# Fitting a minibinder to a META domain

A phenylalanine juts from the start of a helix on our target, a META domain-containing protein from Phaeovulum sp., and a 91-residue minibinder gathers side chains around it.

Target sequence: MHRLPLFLMASLAFAMPAAADPFAALPIGGQWRVVAIAGEAVPSGAEITLSRAAADSVGGKVICNTWSRPISASGEKLMLGGLTTTKMLCDFDFFKYEFAFNDLLGKVDSVREAAGGIELLANGAVVITAAR

Starting binder: PSIDMKALYEEFLERVKNYLKKHKNKPEAEKHTKKMRKEFDDFFEELKAKGIPFTFDFDSDDDSFNPEGNALFAEMLQLMKRYIKIIKKKQ

Predicted complex (target, then binder):
């Protein structure tokens, strides 16, 4: 009885390092409440929310207004497109937070998981913190 | 991070215009919007003349490199709040 030696040609699996998914912390259908903007706590009663509504869209509430932006990736960085928002005059005590959120969100280029939620970064600095 | 005061003012002006359009106060809206715009134009011209950047710091550490800008932003907010009170006043 001749047993043929099984020469398994080892497949040279070129294990390319997995590219970091810039959307890993921002799954489609995810919803978050913004709790801080540039380290400043969002005041009690100010409603600011963020959701990944679709593969190419984020949106939510900002005080009494609704907002949305296109979102895409360029390599390992996120790119947020132009702001679409309703422009009602909300409670003025919250206006600077509404403006700062919309302004700083447009500069976000990455998102990472953090305790209880996510952090949104612009040029390596956390500019928005949101909780699940 | 540093935030543009003039961009914030222009957004505020848009919100005031939308409010007044919705509430059909067009003649009164035009009067108050004109006055408000002139007062803010004078405010920004003064900052320019003093060489103060049109920025304020939003973060919790307010010992920034633009303390004059931060103080003037607080005054700008009070001016905006005053105009909201005026435009919501019934004739």
């Amino acid at each position: 009885m001749h047993r043929l030696p099984l020469f398994l040609m080892a497949s040279l699996a070129f294990a390319m390092p997995a590219a970091a998914d810039p959307f890993a912390a921002l799954p489609i259908g995810g919803q978050w409440r913004v709790v801080a903007i540039a380290g400043e706590a969002v005041p009690s009663g100010a409603e600011i929310t963020l959701s990944r509504a679709a593969a190419d869209s984020v949106g939510g509430k900002v005080i009494c207004n609704t907002w949305s932006r296109p979102i895409s990736a360029s390599g390992e960085k996120l790119m947020l497109g132009g702001l679409t928002t309703t422009k009602m005059l909300c409670d003025f005590d919250f206006f600077k937070y509404e403006f700062a959120f919309n302004d700083l969100l447009g500069k976000v280029d990455s998102v990472r998981e953090a305790a209880g939620g996510i952090e949104l970064l612009a040029n390596g600095a956390v500019v928005i913190t949101a909780a699940r | 991070p540093s935030i543009d005061m003039k961009a914030l003012y222009e957004e505020f002006l848009e919100r005031v215009k939308n409010y007044l359009k919705k509430h059909k106060n067009k003649p009164e809206a035009e009067k108050h919007t004109k006055k408000m715009r002139k007062e803010f134009d004078d405010f920004f011209e003064e900052l320019k003349a003093k060489g103060i950047p049109f920025t304020f710091d939003f973060d919790s550490d307010d010992d920034s490199f633009n303390p004059e800008g931060n103080a003037l932003f607080a005054e700008m907010l009070q001016l905006m709040k005053r105009y909201i009170k005026i435009i919501k006043k019934k004739q």

Every structure and outcome here reflects how a prediction model sees the interface, and none is a laboratory measurement.

That phenylalanine is target F92, which forms a hydrophobic patch with target L89, F95 and F99. Binder helices 1 and 3 cover the patch, while the binder's strands and a loop reach toward target A38 and L104. Each variant is compared with the incumbent, the best design so far. Changes always refer to binder positions, and the target's residues are marked as such.

## The helices over the hydrophobic patch

Problem: Binder L8 rests on target F95 and F99, and binder I84 on target L89 and F92. Is the L8I/I84R variant predicted to be the better binder?

Solution: No, it is predicted to be far worse, with no reliable placement on the target. A charge beside the hydrophobic patch is a plausible cause, though the branched isoleucine may also fit poorly.

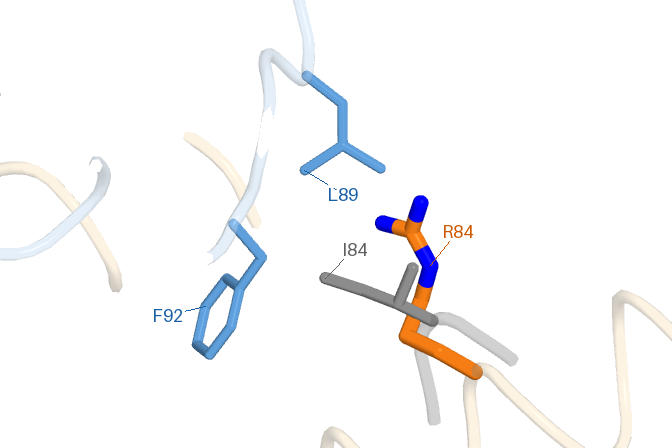
I84R is laid onto the earlier pose beside target L89 and F92, with the old side chain gray, the new one orange and target residues blue. Throughout, dashed lines are the polar contacts of just the one model drawn; the description keeps to bonds found in a majority of the models.

Problem: Binder A7 touches target F99. Binder R15 lies along target K87, M88, L89 and F95, with a hydrogen bond to the target M88 backbone and a salt bridge to target E98. Compare A7S/R15S with the incumbent: which is expected to bind more tightly?

Solution: The incumbent, by a wide margin. The variant's pose is uncertain, and serine is probably too short to replace arginine's packing and charge pairing.

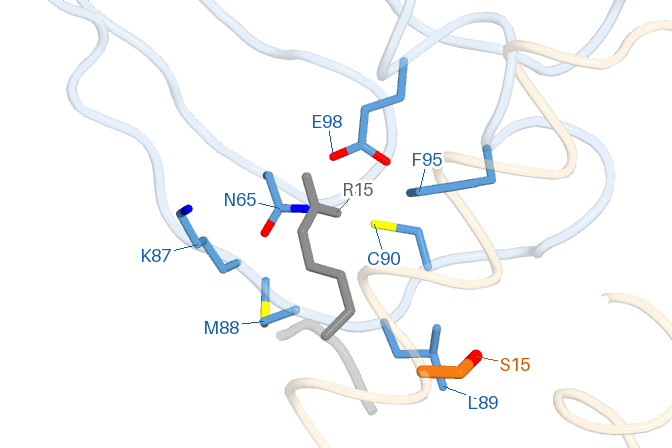
R15S is laid onto the earlier pose near target K87, M88, L89 and E98.

Problem: R15P/S60A replaces the same arginine along with binder S60, which hydrogen-bonds to target E40. Can you tell whether predicted binding improves?

Solution: No, it declines sharply. The binder shifts, neither new residue keeps a steady contact, and binder A7 and E11 lose their respective links to target F99 and K87. Proline probably distorts helix 1 as well as removing the charge.

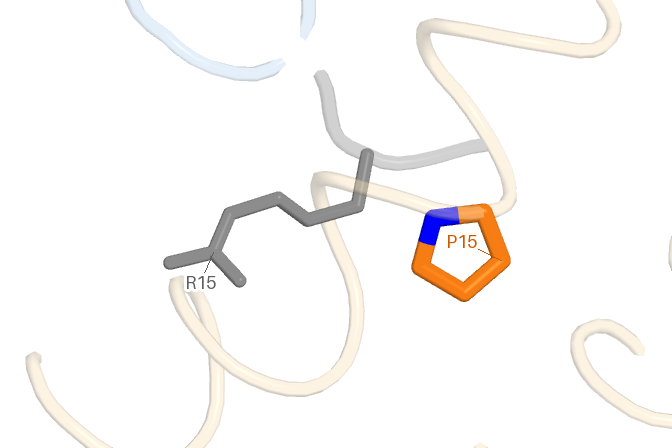
R15P is shown with the old binder laid onto the new pose and no target residue near enough to draw.

Problem: Binder D4 grazes target F99, binder E11 touches that ring and pairs with target K87, and binder R15 pairs with target E98. Is D4L/E11D/R15Q predicted to be better?

Solution: No, far worse, and no convincing pose emerges. Aspartate shortens one salt-bridging side chain and glutamine neutralizes the other, which may loosen helix 1's hold.

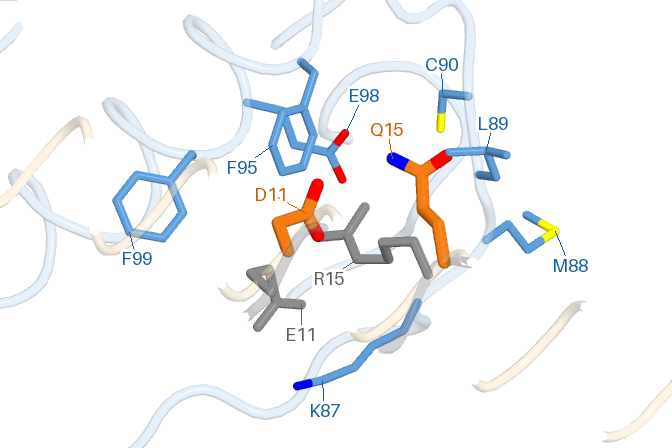
R15Q and E11D are laid onto the earlier pose near target K87, E98 and F99.

Problem: F12R/R15S/L77M alters binder F12, which meets target F92 and F95, binder R15 beside target E98, and binder L77 on target F92. Which is modelled to bind more tightly, variant or incumbent?

Solution: The incumbent, by far. The variant has no dependable pose. An arginine at position 12 presumably cannot stand in for one at 15, since it faces aromatic rings instead of an acid.

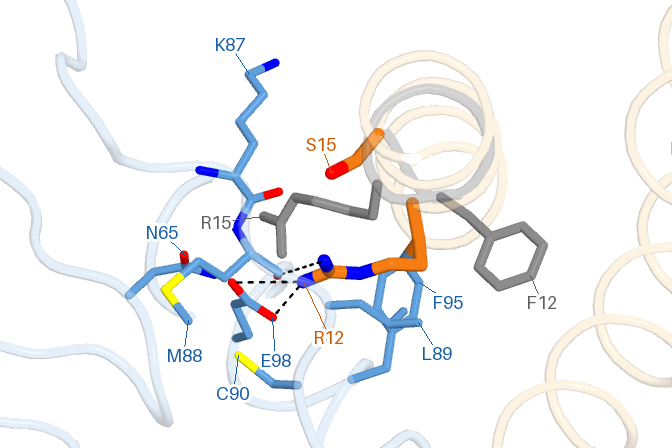
R15S and F12R appear with target M88, L89, F95 and E98.

## The N-terminus and the two target loops

Problem: Binder P1 contacts target A38 and L104, binder Y19 target L89, and binder L77 target F92. Does P1G/Y19F/L77A improve computed binding?

Solution: No, it falls steeply. Binder F19 and A77 keep their partners, but G1 has no steady contact and S60 loses a hydrogen bond to target E40. Less hydrophobic bulk at positions 1 and 77 may be responsible, though no single change can be blamed.

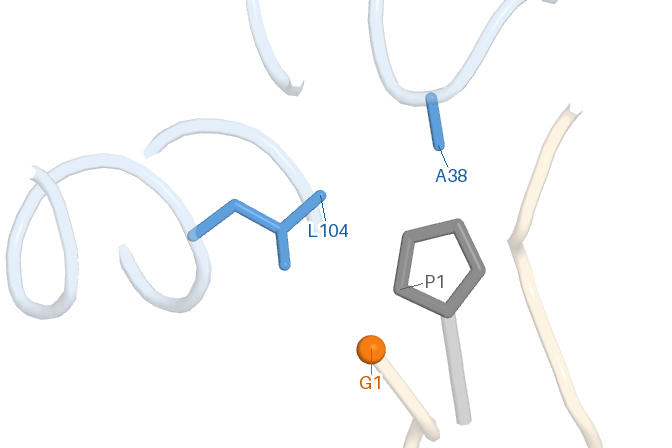
P1G appears with target A38 and L104.

Problem: Binder P1 sits on target A38 and L104, binder I3 sits on target F99 and A100, and binder S64 has no lasting contact. Is P1S/I3L/S64E predicted to be the better binder?

Solution: Yes, it is predicted better, and all three changes pass into the new incumbent. Binder S1 retains target L104, binder L3 adds that leucine to its old partners, and binder E14 gains a salt bridge to target K87. Leucine's shape may suit this hydrophobic stretch better. Binder E64 still makes no steady contact, so its role is unclear.

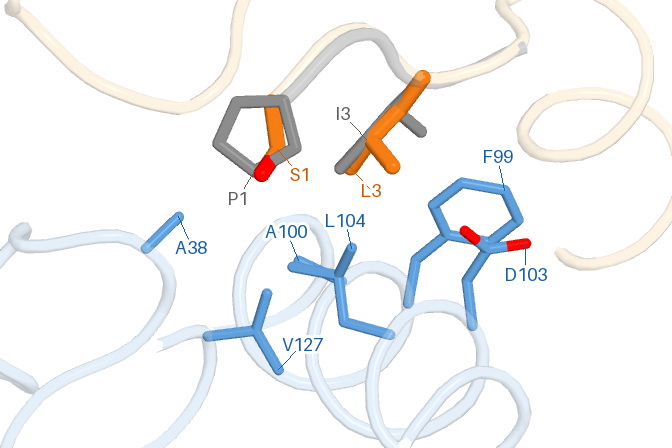
I3L and P1S appear with target A38, F99, A100 and L104.

Problem: Binder R15 still lines the target loop from K87 to L89 and pairs with target E98, while binder M80 leans on target F92. Compare R15D/M80V with the incumbent: which has the tighter predicted binding?

Solution: The incumbent, by a long way. The variant cannot be placed with confidence. Aspartate probably repels target E98, and valine may fall short of target F92.

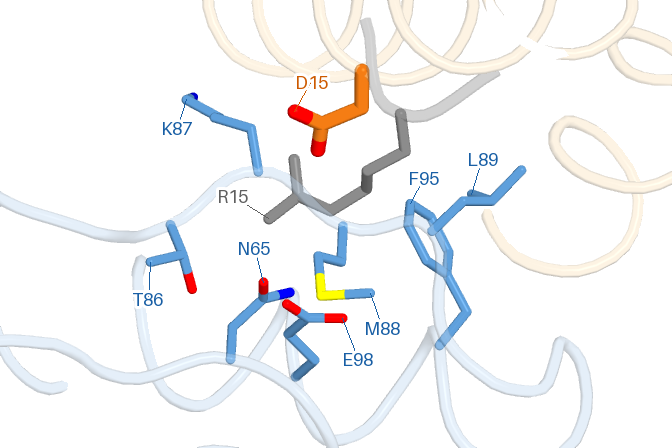
R15D appears with target K87, M88, L89 and E98.

Problem: Binder V16 has no steady partner, and binder D59 rests against target A38. Does V16L/D59G improve predicted binding?

Solution: Yes, and it becomes the incumbent. Binder L16 brushes target L89, which now packs against binder F12 instead of I84. Binder G59 skims target I37, A38 and E40, while binder S60 trades its hydrogen bonds to target E40 for a backbone-to-backbone bond with target A38. Glycine may let the loop settle while removing an acid near target E40, but the leucine could matter too.

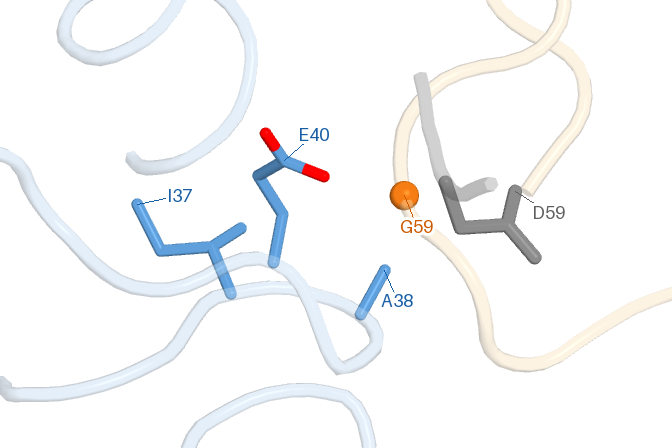
D59G appears with target I37, A38 and E40.

Problem: Binder S60 hydrogen-bonds to the backbone of target A38 and G39. Binder K81 lies on target F92 and pairs with target D93. Is S60K/K81V predicted to be better?

Solution: No, it is predicted comparable, so the incumbent stays. Binder K60 keeps the backbone bond to target A38, and binder V81 still covers target F92. The lost polar side-chain contacts seem dispensable.

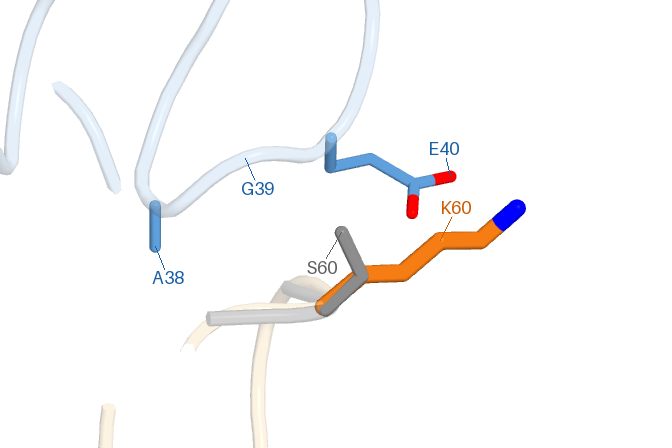
S60K appears with target A38, G39 and E40.

## Around target K87 and F95

Problem: L8M/R15A changes binder L8, on target F95 and F99, and binder R15, the partner of target E98. Which is expected to bind more tightly, variant or incumbent?

Solution: The incumbent, by a large margin. No trustworthy pose is found. Methionine remains hydrophobic, so suspicion falls on alanine, which lacks arginine's reach and charge.

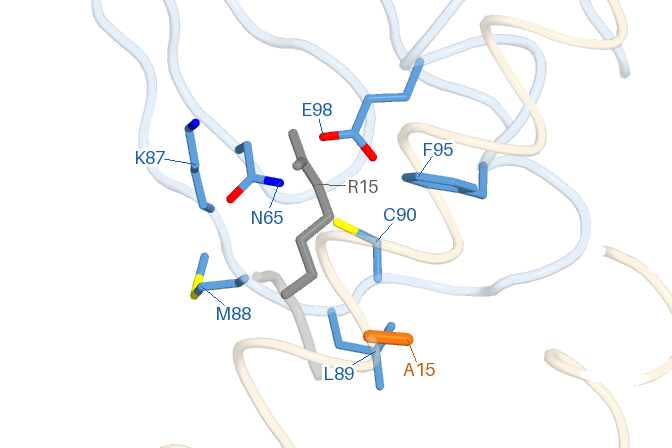
R15A is laid onto the earlier pose near target K87, L89, F95 and E98.

Problem: Binder E11 pairs with target K87 and touches target F99, binder Y19 covers target L89, and binder D61 meets target A38 through packing and a backbone bond. Does E11L/Y19L/D61W improve modelled binding?

Solution: No, it declines. Binder L11 meets target F95 and F99, binder L19 keeps target L89, and binder W61 lies on target A38, G39 and V126. The salt bridge and backbone bond are gone, and binder F12 leaves target L89. Poorer cover of that leucine, or tryptophan's bulk in the loop, may explain the drop.

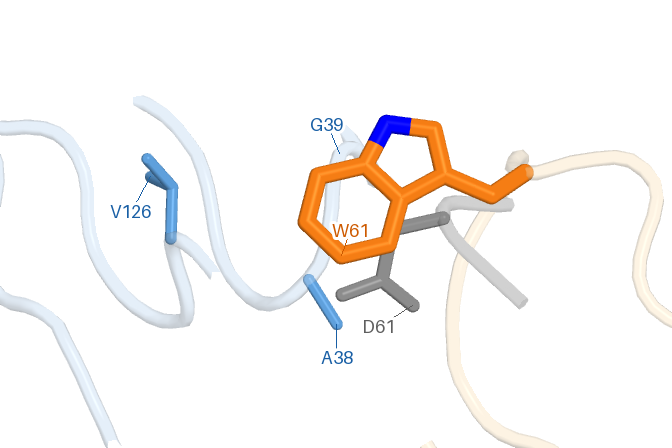
D61W appears with target A38, G39 and V126.

Problem: E11I/D61S again replaces binder E11 and D61, the partners of target K87 and A38. Is this variant predicted to be the better binder?

Solution: No, it is predicted about equal and is not kept. Binder I11 nestles against target F95 and F99, and binder S61 has no steady contact. Neither the old salt bridge nor that backbone bond appears essential, perhaps because new packing compensates.

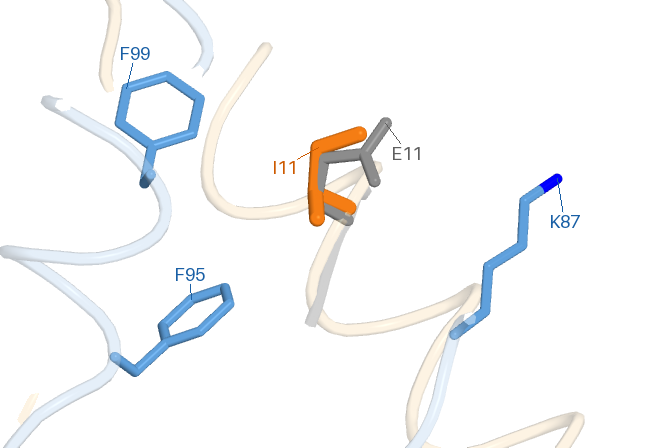
E11I appears with target K87, F95 and F99.

Problem: Binder R15 and Y19 both touch target L89, and the arginine also pairs with target E98. Compare R15E/Y19D with the incumbent: which is computed to bind more tightly?

Solution: The incumbent, by far. The variant finds no reliable pose. Two acids probably fit badly beside a hydrophobic leucine and the negative charges of target D91 and E98.

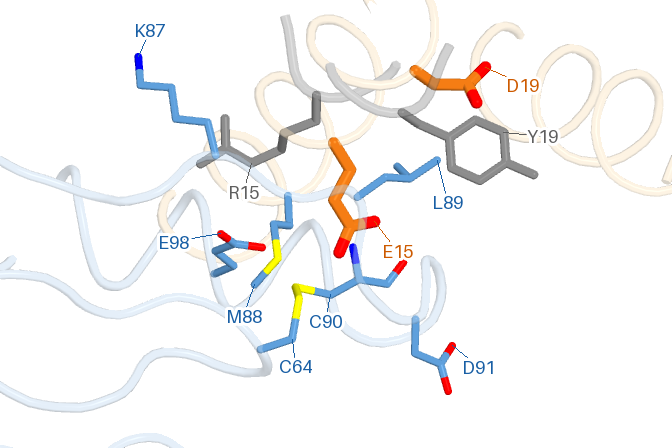
R15E and Y19D are laid onto the earlier pose near target L89, D91 and E98.

Problem: Binder L3 contacts target F99, A100, D103 and L104, binder L8 target F95 and F99, and binder R15 the target K87 loop and E98. Does L3M/L8R/R15Y improve predicted binding?

Solution: No, it drops greatly, leaving the pose in doubt. The variant puts a charge among aromatic rings and removes one beside an acid, and either could be costly.

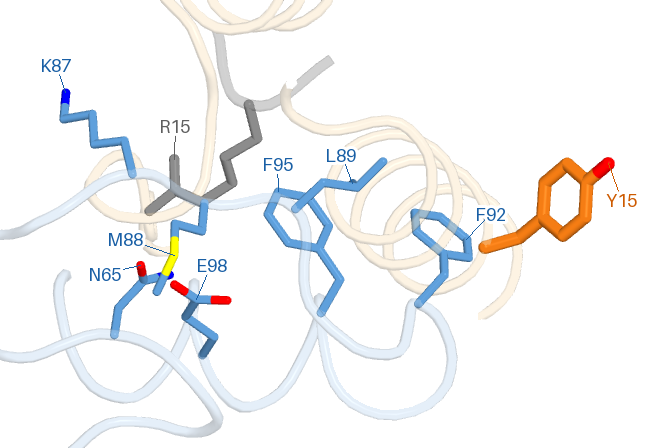
R15Y is laid onto the earlier pose near target L89, F92, F95 and E98.

## The rim and the face of helix 1

Problem: Binder S1 touches target L104, binder L16 grazes target L89, and binder G59 skims target I37, A38 and E40. Is S1G/L16V/G59D predicted to be better?

Solution: No, it is predicted worse. Binder G1 and V16 lack steady contacts, and binder D59 only brushes target A38 and E40. Binder F12 loses target L89, and binder S60 its backbone bond to target A38. This undoes the gains seen with V16L/D59G, which suggests they matter, although S1G may contribute.

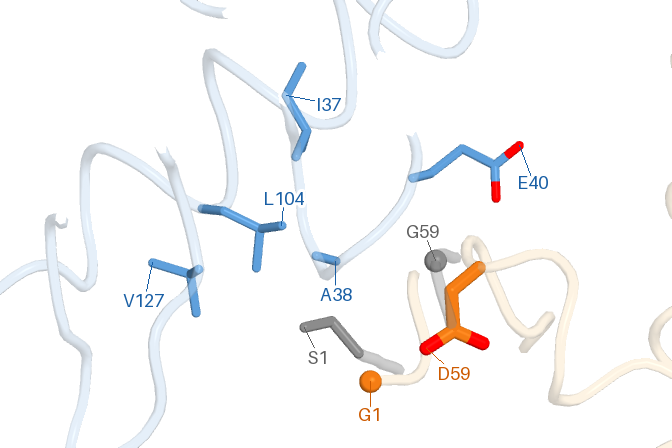
G59D and S1G appear with target I37, A38, E40 and L104.

Problem: Binder E11 contacts target K87 and F99, while binder K88 just reaches target L89. Which should bind more tightly in the prediction, E11N/K88R or the incumbent?

Solution: Neither; they look equivalent, and the incumbent stays. Binder N11 sits against target F95 and F99, and binder R88 lightly touches target L89 and C90. Position 11 again seems able to do without its charge.

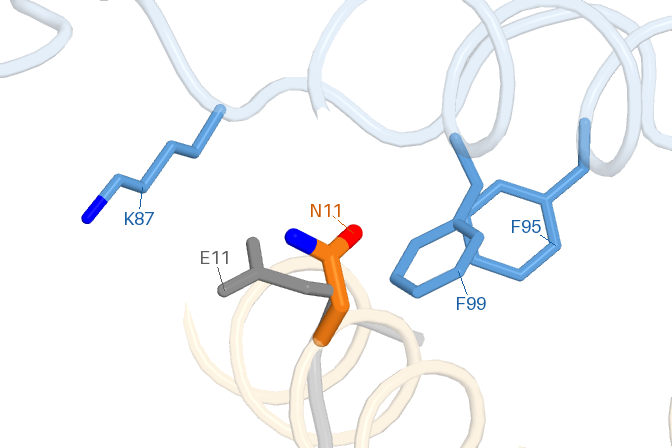
E11N appears with target K87, F95 and F99.

Problem: Binder L8 lies against target F95 and F99, and binder D61 against target A38. Can you tell whether L8D/D61T improves computed binding?

Solution: No, it declines heavily, with no convincing pose. Since position 61 accepts serine in E11I/D61S, the likelier cause is the cost of burying aspartate against two phenylalanines.

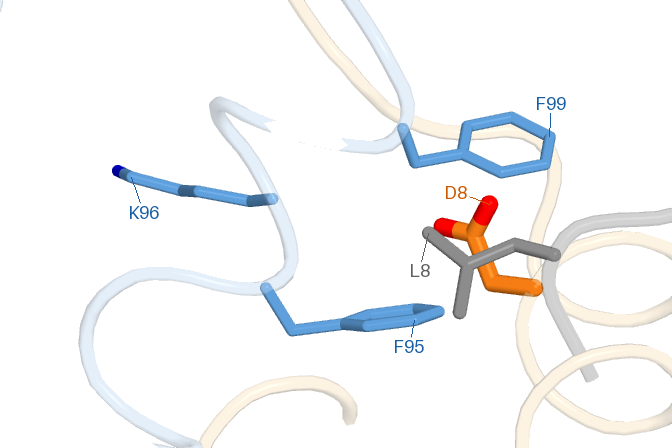
L8D appears with target F95, K96 and F99.

Problem: L8M/R15K changes the binder leucine on target F95 and F99, and the binder arginine that spans the target K87 loop, F95 and E98. Is it predicted to be the better binder?

Solution: No, it is predicted comparable and is not kept. Binder M8 meets target F95, K96 and F99. Binder K15 follows target K87, M88 and L89 and keeps the bridge to target E98, though binder E11 loses its own salt bridge. L8M/R15A differs only at position 15 and fares far worse, so a long, positive side chain there appears decisive.

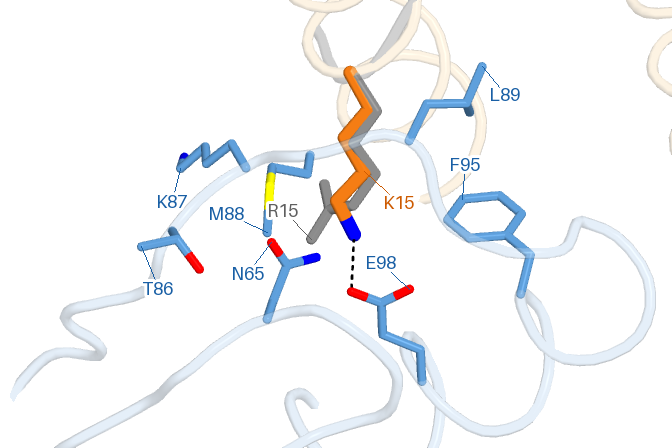
R15K appears with target K87, M88, L89 and E98.

## The interface as a whole

The best design carries P1S/I3L/V16L/D59G/S64E. It is predicted to bind far better than the starting binder, and its interface is modelled with confidence.

Final binder: SSLDMKALYEEFLERLKNYLKKHKNKPEAEKHTKKMRKEFDDFFEELKAKGIPFTFDFGSDDDEFNPEGNALFAEMLQLMKRYIKIIKKKQ

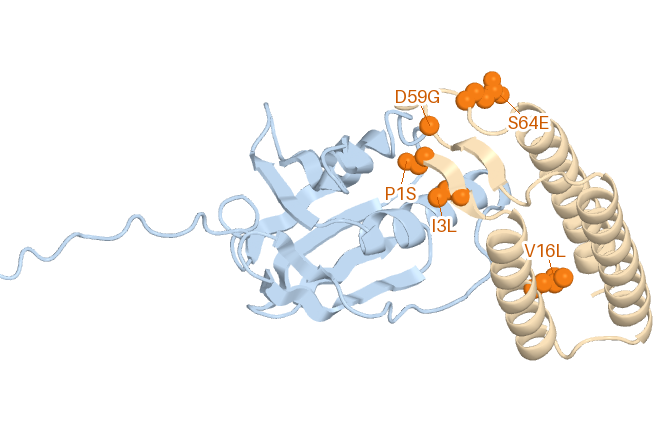
The final complex shows the target in pale blue and the binder in pale orange, with side chains that differ from the start as orange spheres.

The predictions favor, above all, a long, positive side chain at binder position 15, arginine or lysine, lying along the target K87 loop and pairing with target E98. Every variant with anything else there fares far worse, though always alongside other changes.

They also favor hydrophobic cover for target L89, F92, F95 and F99. Leucine or methionine serves at binder position 8, and the best design keeps binder F12, Y19, L77, M80 and I84, whose separate contributions are unresolved. At the edges, the favored changes come in groups: binder S1 and L3 near target L104, together with binder E64, and binder L16 with G59, which accompany backbone pairing between the binder loop and target A38. Binder F58 fits among target I37, K96 and Y97, but its importance is untested.

The salt bridges from binder positions 11 and 81 look negotiable, as do the side chains at 60 and, within limits, 61. What the predictions advise against is charge at binder positions 8, 12 or 84 and a neutral or acidic residue at 15. More tentatively, they disfavor glycine at 1, alanine at 77 and a nonaromatic residue at 19.